# Side-chain replacements in a nanobody against a Saezia sanguinis type VI secretion protein

The target was a type VI secretion protein from Saezia sanguinis, possibly a single domain of it: MINTRLIPIALACLFASHAFADDHAIMQRGYSPAESFRNFTLSQCVANGFQQHADIQKDAQIAAGGYLEIGHYPIEAYEEAVTLSKQFLAREYRTMAGQSLTLMKCIDLYHSDELTALVEKYEYALAHPDQEHGSN

The starting nanobody, numbered sequentially along its chain, was: QVQLQESGGGLVQAGGSLRLSCAASGSTFIILAAGWYRQAPGKEREFVAAIKASGRTRYADSVKGRFTISRDNAKNTVYLQMNSLKPEDTAVYYCAVFATTGGFELYWGQGTQVTVSS

Modelled complex:
Amino acid sequence: MINTRLIPIALACLFASHAFADDHAIMQRGYSPAESFRNFTLSQCVANGFQQHADIQKDAQIAAGGYLEIGHYPIEAYEEAVTLSKQFLAREYRTMAGQSLTLMKCIDLYHSDELTALVEKYEYALAHPDQEHGSN
Amino acid sequence: QVQLQESGGGLVQAGGSLRLSCAASGSTFIILAAGWYRQAPGKEREFVAAIKASGRTRYADSVKGRFTISRDNAKNTVYLQMNSLKPEDTAVYYCAVFATTGGFELYWGQGTQVTVSS
Repeated sequence: MINTRLIPIALACLFASHAFADDHAIMQRGYSPAESFRNFTLSQCVANGFQQHADIQKDAQIAAGGYLEIGHYPIEAYEEAVTLSKQFLAREYRTMAGQSLTLMKCIDLYHSDELTALVEKYEYALAHPDQEHGSN
Repeated sequence: QVQLQESGGGLVQAGGSLRLSCAASGSTFIILAAGWYRQAPGKEREFVAAIKASGRTRYADSVKGRFTISRDNAKNTVYLQMNSLKPEDTAVYYCAVFATTGGFELYWGQGTQVTVSS
């Protein structure tokens, strides 16, 4: 039953497949295209902002991968979300004690006018596919 | 940390076929999505095809039925099989890979020329 060539490939794909095989459970939550994109944006912001905390980073990477997998926007939208999150993470939020407030930056990103503008841009593109310029 | 190498471009007669390859290399990464884009002289870059880690694909209307995107996870390689090529397919073809190496990044290849003669 088990093909030895497929087992090594399946093991490498199991990590990626676990992130994307669990998209069935994420799809059952009923998130809209916009909600999935905002959730991706938050999740990858956390992954990028907490790279020195491997357990947090890995959890957030898996979440972001799942929201990307079930997402409806083109690849360019997700790149723009990552770019925007890097801009928010680069902002100076430090307290007098030197804390970076990384989580607050990601929450501010989630609620930002900039992220809302990206959502509106790609919602418009979904509704008008004959006007796209090959960006998806 | 991820390097992309496109290959498989060249000169081909109309009606012919080419297979583009995009090999991703580097330390520890996972490809979440990949795609092919093209840019003809004097034009904006346009989407051609994309594939997600699940294997779901999307195509530009201009290439549907003629082009097939696929991936080989063992080789970390993404392919574009281009059949029934037309002169208007002439462009530099770029591989794009959305991957995580610690954070999330979109990586671009340097491009491979496809020229379709009439």

Every structure and outcome here is a computed prediction, and none has been tested by experiment.

## F98N + F104R in CDR3

Our first mutant, F98->N + F104->R, was predicted to be very harmful. In the starting binder, F98 lay against target F40, L68, Y78 and V82, while F104 rested on target Q44, Q61 and A64. With both rings exchanged for polar groups, the binder could no longer be placed reliably. Lost nonpolar packing was the likely cause, though we could not divide the blame. The starting sequence remained the working design.

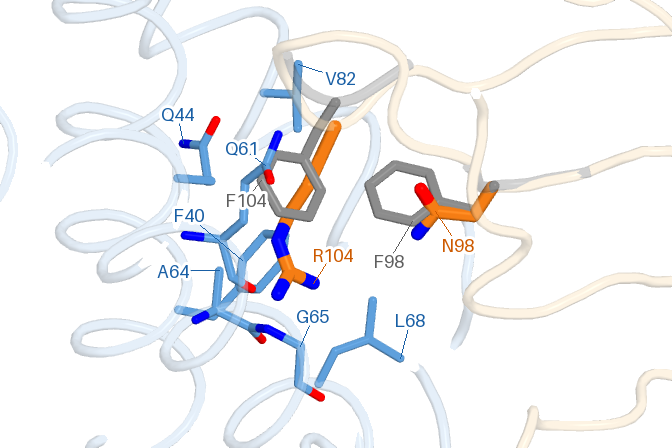
F98->N + F104->R, laid onto the earlier design's pose near target F40, Q61, L68 and V82, with old side chains gray, new ones orange and target residues blue. Here and below, any dashes link polar atoms that lie close in one sampled model; the text follows the consensus of the predictions, so the two can differ.

## A34T in CDR1

A34->T was also predicted to be harmful. The binder's alanine only grazed target I75, and the threonine did no more. Binder S54 picked up packing against target E69, but the contacts offered no explanation for the setback. We kept the alanine.

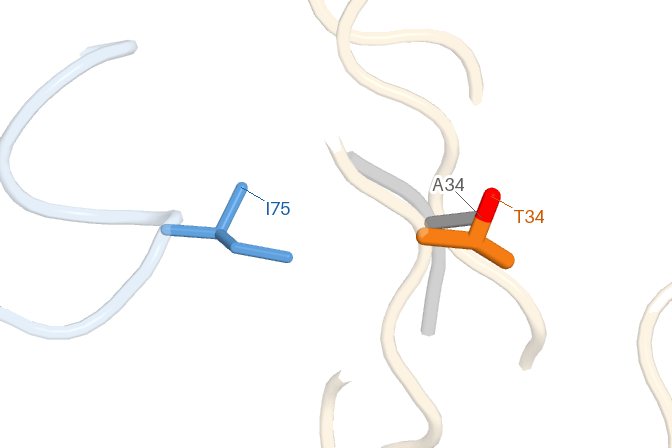
A34->T beside target I75.

## K52H in CDR2

The prediction for K52->H was a harmful one. The binder's lysine had lain along target E69 and hydrogen bonded to the backbone of L68, E69 and G71, where a helix gives way to a loop. Histidine bonded to the I70 backbone instead, the pose moved, and binder Y37 lost target E76. A long, positively charged side chain probably suited the carbonyls at that helix end better than a short ring, and lysine stayed.

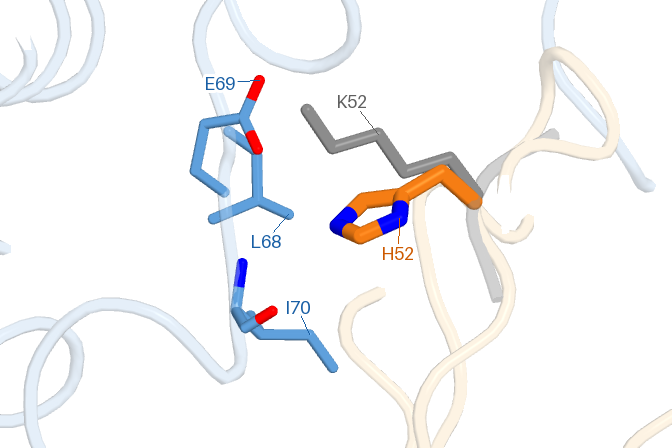
K52->H near target L68, E69 and I70, with the old binder laid onto the new pose.

## A33F in CDR1

A33->F was predicted to be helpful. Alanine had packed against target I75 alone, whereas phenylalanine also reached N136, the last residue of the target chain. Binder K52 met N136 as well, though it gave up its bond to the L68 backbone, and binder Y37 let go of target E76. The ring presumably filled space that a methyl group had left open. This mutant became the working design.

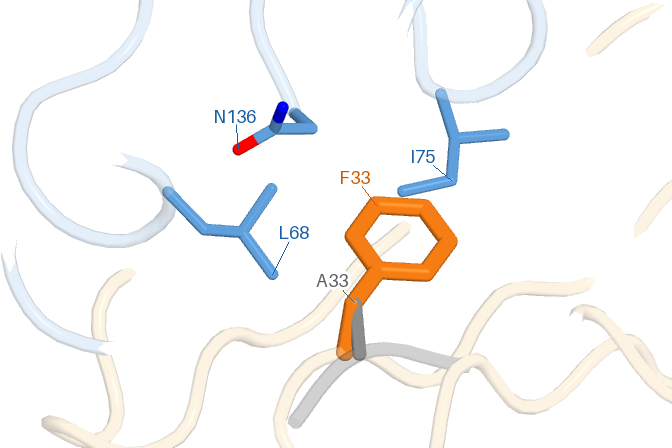
A33->F with target L68, I75 and N136.

## A53R in CDR2 + E105A in CDR3

Together, A53->R + E105->A were predicted to be helpful, and we carried both forward. Binder A53 had scarcely met target E69, but R53 hydrogen bonded to it through its own backbone. Binder E105, originally in a salt bridge with target K86, had no lasting contact by this stage, and neither did A105.

The binder also resettled: its F33 left target N136 for L68 and Y78, and its Y37 came onto I75. Better nonpolar packing may have mattered, as may a more positive binder facing a surface rich in glutamates. Neither replacement could be credited alone.

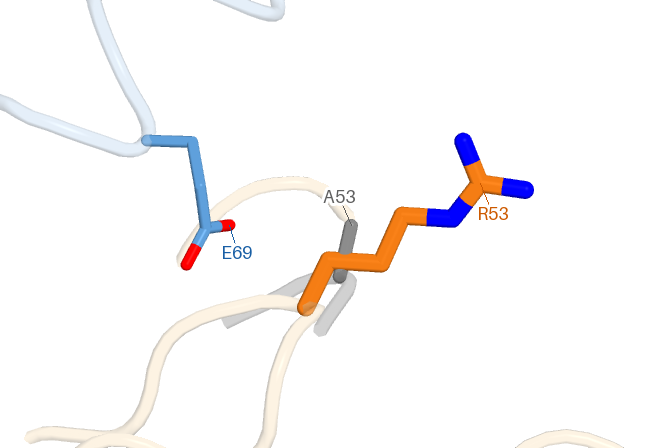
A53->R next to target E69.

## R56G in CDR2

Removing a side chain with R56->G was predicted to be harmful. The binder's arginine had hydrogen bonded to the backbone of target E69 and G71. Glycine held nothing steadily, and the pose shifted. R56 seemed to help K52 grip the helix end, although glycine may also have loosened the binder's loop. The working design kept its arginine.

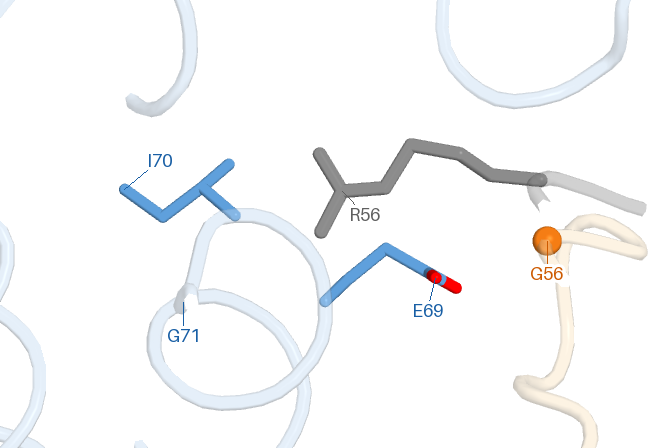
R56->G near target E69, I70 and G71.

## K52G in CDR2

K52->G was predicted to be severely harmful. The lysine's bonds to the backbone of target L68 and G71 vanished, leaving only a faint touch on E69. In the altered pose, binder R58 reached the G71 backbone, but binder F33 came off target Y78 and binder L32 off L68. As with histidine, the lysine's reach and charge appeared hard to replace, so we retained it.

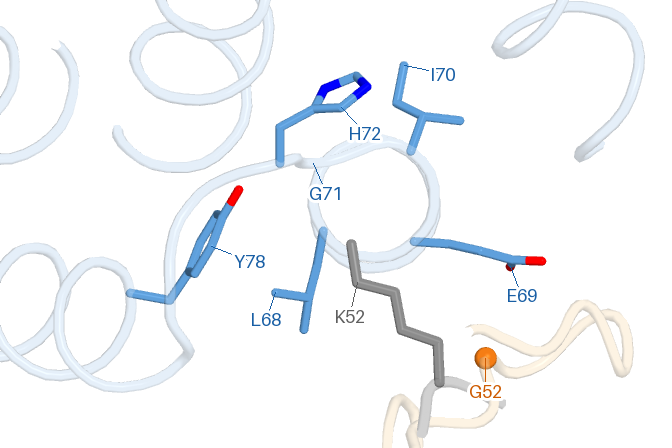
K52->G facing target L68, E69, I70 and G71.

## L106W in CDR3

For L106->W, the predicted effect was strongly harmful. Tryptophan packed against target I75 and E79, just as the binder's leucine had. Yet the pose moved, separating binder L32 from target L68, Y37 from target E76 and R56 from the target's G71 backbone. The bulky ring may have fitted only by pushing the rest of the binder out of place. We set it aside.

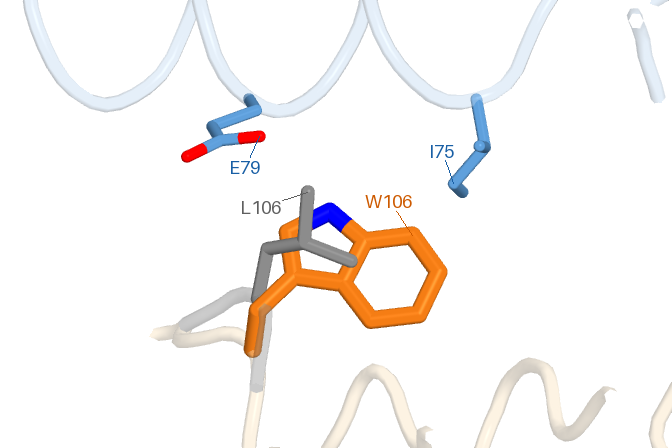
L106->W against target I75 and E79.

## R56K in CDR2 + G103Y in CDR3

R56->K + G103->Y was predicted to be harmless, with no real gain either. Lysine did not maintain the arginine's bonds to the backbone of target E69 and G71. Meanwhile, where binder G103 had only brushed target N48 and Q61, tyrosine packed against Q51 and hydrogen bonded to it. A gain may have offset a loss, or the retained positive charge may have sufficed. The working design was unchanged.

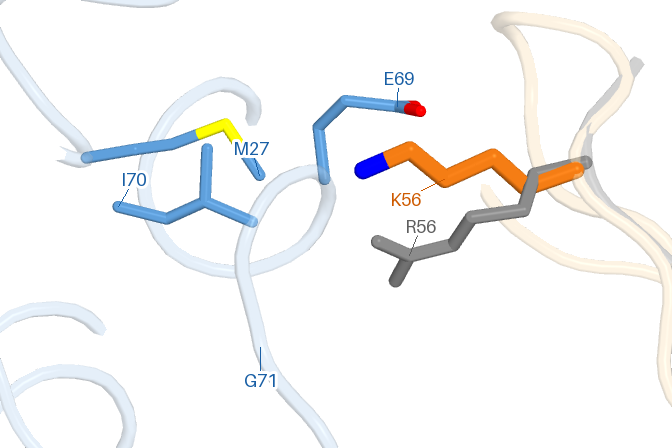
R56->K with target M27, E69, I70 and G71.

## R56W in CDR2 + A96L in CDR3

The pair R56->W + A96->L came out as harmful in the prediction. Tryptophan found no stable partner, so the bonds to the backbone of target E69 and G71 were again lost. Binder L96 packed against target I75, which alanine had barely reached. The result fitted a role for R56, but crowding by the leucine could not be excluded, and we took neither replacement.

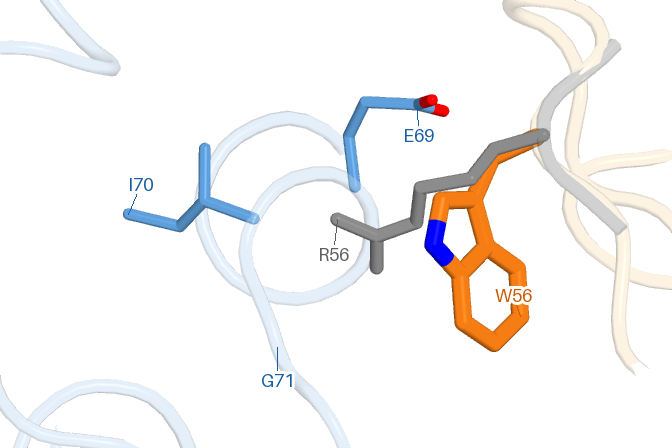
R56->W near target E69, I70 and G71.

## F98G in CDR3

On its own, F98->G was predicted to be harmful. The binder's ring had spanned target F40, L68, I75, Y78 and V82, and glycine kept hold of none of them. As the pose changed, binder F104 moved onto target L68, while binder F33 lost L68 and Y78. This suggested that F98 both covered the hydrophobic patch and positioned its neighbors. It stayed in the working design.

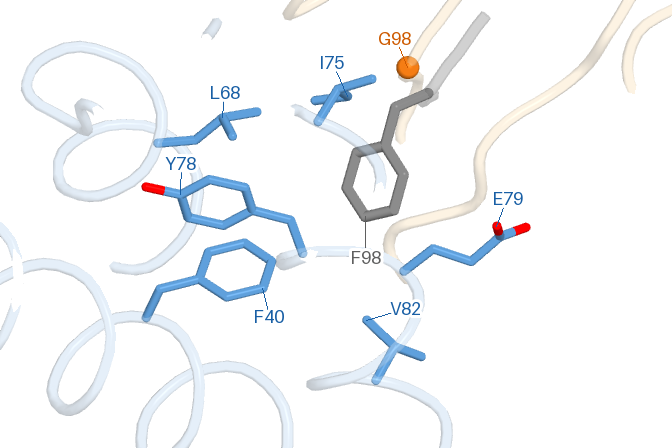
F98->G over target F40, L68, I75, Y78 and V82.

## F104W in CDR3

Enlarging a ring with F104->W was predicted to be harmful. Tryptophan retained the phenylalanine's packing against target F40, Q44, Q61 and A64, and added G65. However, the pose shifted and binder L32 lost target L68. The site probably had too little room for the larger ring, and we kept phenylalanine.

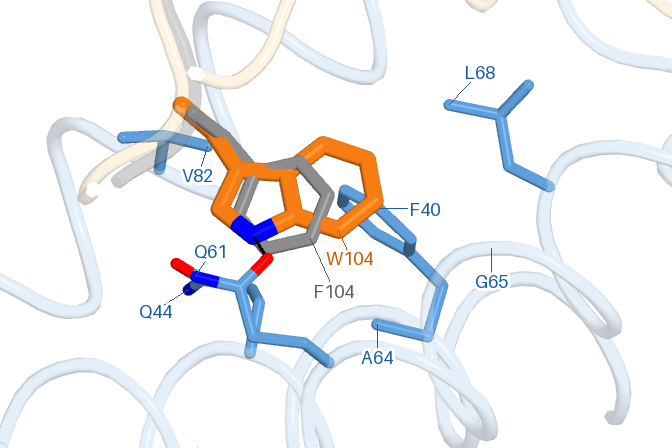
F104->W among target F40, Q44, Q61, A64 and G65.

## L106V in CDR3

L106->V, small as it looked, was predicted to be highly harmful. Valine still packed against target E79 but no longer against I75. Being shorter and branched nearer the backbone, it apparently could not bridge the two as leucine did. We did not adopt it.

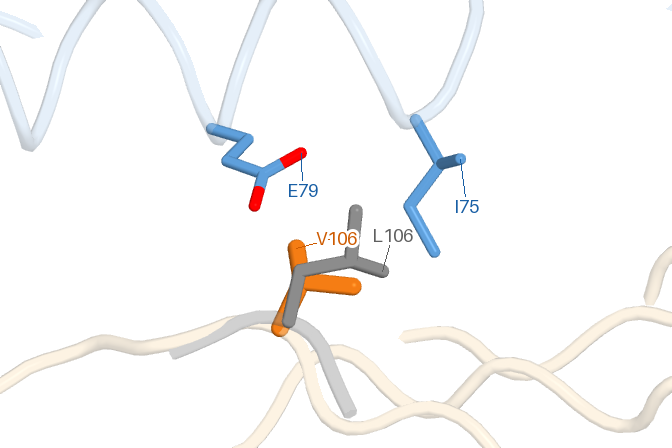
L106->V beside target I75 and E79.

## L106F in CDR3

A very harmful effect was predicted for L106->F. Like tryptophan, phenylalanine preserved the contacts with target I75 and E79 but changed the pose, and a new backbone bond from binder F104 to target N48 did not rescue it. With a smaller side chain and both aromatics faring badly, this site seemed to need leucine's particular size and shape. Leucine remained.

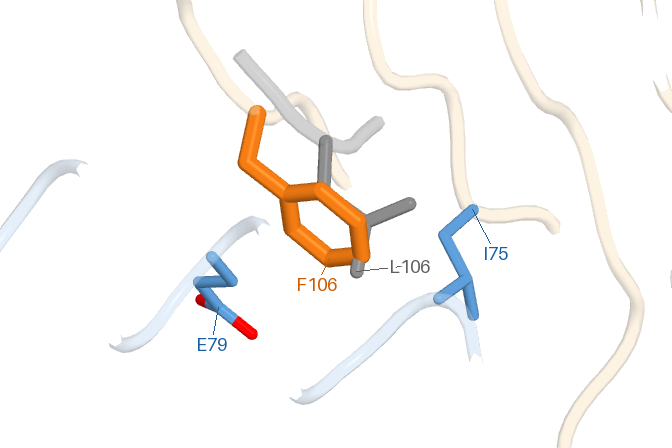
L106->F beside target I75 and E79.

## S54N + R56T in CDR2

S54->N + R56->T was predicted to be harmful, and was not carried forward. Binder N54 preserved the serine's hydrogen bonds to target E69 and added packing there. Threonine, however, lost the arginine's hold on the backbone of target E69 and G71. Since every uncharged replacement at binder position 56 had come with a setback, threonine was the likelier culprit, though this pair could not prove it.

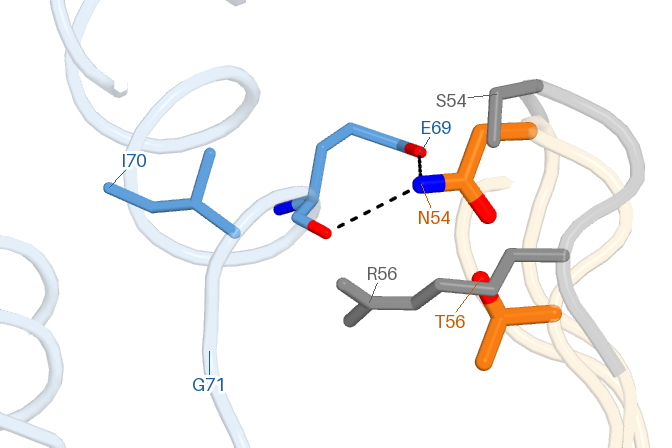
S54->N + R56->T around target E69, I70 and G71.

## F104Y in CDR3

Adding a single hydroxyl through F104->Y was predicted to be severely harmful. Tyrosine still packed against target Q44, Q61 and A64, and it hydrogen bonded to the backbone of Q61 and G65, but the contact with F40 disappeared. The new bonds may not have repaid the cost of fitting a polar group into a snug site. As with tryptophan, more than a plain phenyl ring seemed too much, so F104 stayed.

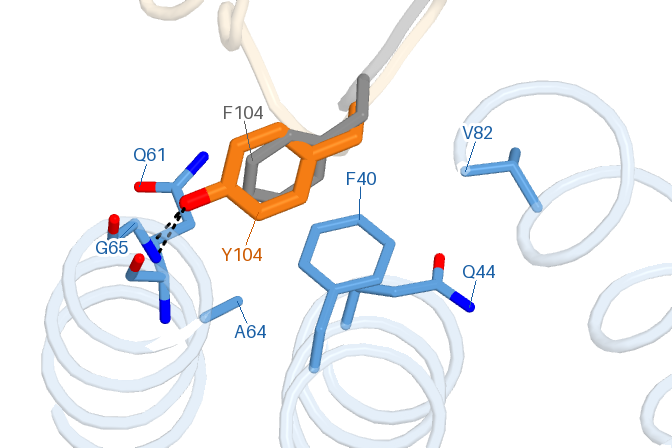
F104->Y among target F40, Q44, Q61, A64 and G65.

## T100L in CDR3

T100->L was predicted to be helpful and entered the working design. The binder's threonine had originally hydrogen bonded to target Q61, but by now hardly touched it. Leucine packed against that glutamine, plausibly covering the nonpolar part of its side chain. Binder Y37 lost its on-and-off hydrogen bond to target E76, which again appeared dispensable.

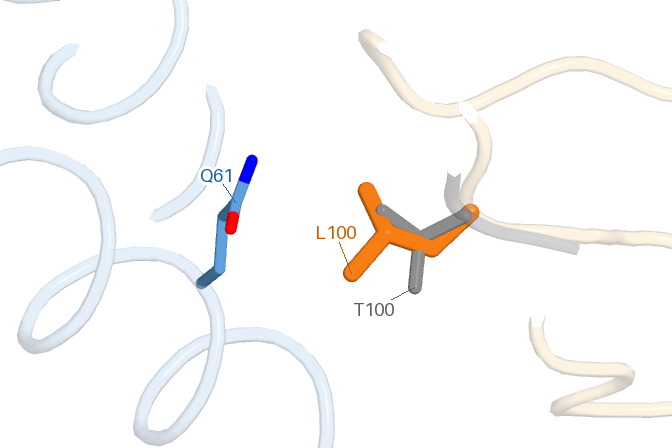
T100->L next to target Q61.

## A96V + L100D in CDR3

With A96->V + L100->D, the prediction was harmful. Binder V96 packed against target I75, where alanine had made only glancing contact. Binder D100 kept the leucine's packing against target Q61 and added a hydrogen bond, while binder K52 lost its packing on target L68. Shielding a carboxylate from water could have been costly, or valine could have crowded I75. We could not separate the two, and kept neither.

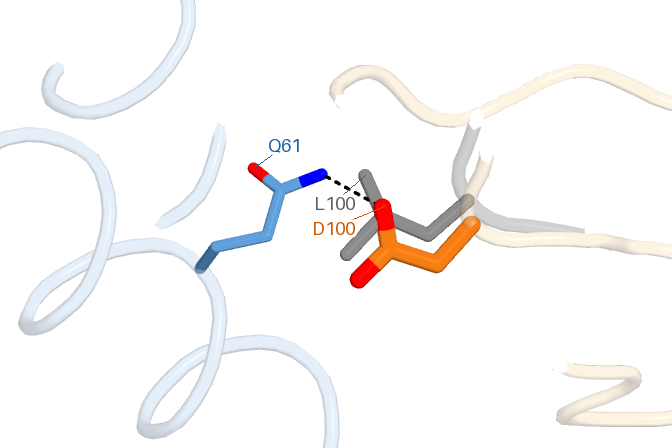
L100->D next to target Q61.

## The resulting design

The best design overall carried A33->F + A53->R + T100->L + E105->A. It was predicted to be far better than the starting nanobody, and its interface was modelled with confidence.

Its sequence was: QVQLQESGGGLVQAGGSLRLSCAASGSTFIILFAGWYRQAPGKEREFVAAIKRSGRTRYADSVKGRFTISRDNAKNTVYLQMNSLKPEDTAVYYCAVFALTGGFALYWGQGTQVTVSS

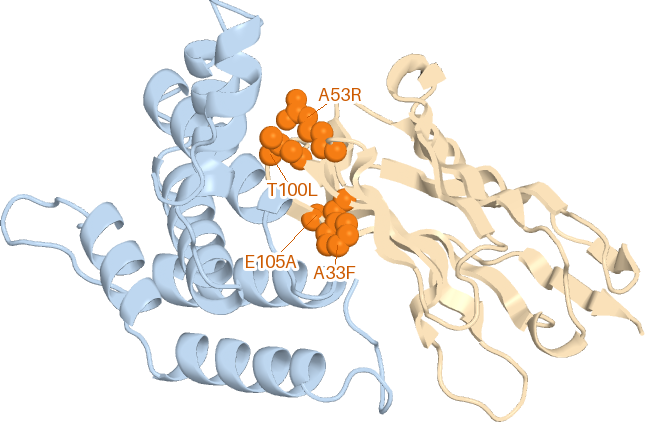
The whole final complex, with the target pale blue, the binder pale orange and side chains that differ from the start as orange spheres.

## What this target wanted from a binder

Above all, the predictions favored well-fitted nonpolar side chains on the target's helices. Phenylalanines at binder positions 33 and 98 covered the patch around target L68, I75 and Y78. Binder position 104 preferred phenylalanine against target Q44, Q61 and A64, position 106 preferred leucine across target I75 and E79, and position 100 did better with leucine than threonine against target Q61.

At the helix end, from target L68 to G71, the predictions favored long, positively charged hydrogen-bond donors: lysine at binder position 52 and arginine at 56. Binder R53 and S54 also bonded to target E69, although R53 was only ever assessed together with A105.

The predictions argued against stripping these anchors down, enlarging or hydroxylating binder F104, resizing L106 or putting threonine at 34. Larger residues at binder position 96 appeared only in unfavorable pairs. Extra contacts alone were no guide, since several mutants added them and still fared worse.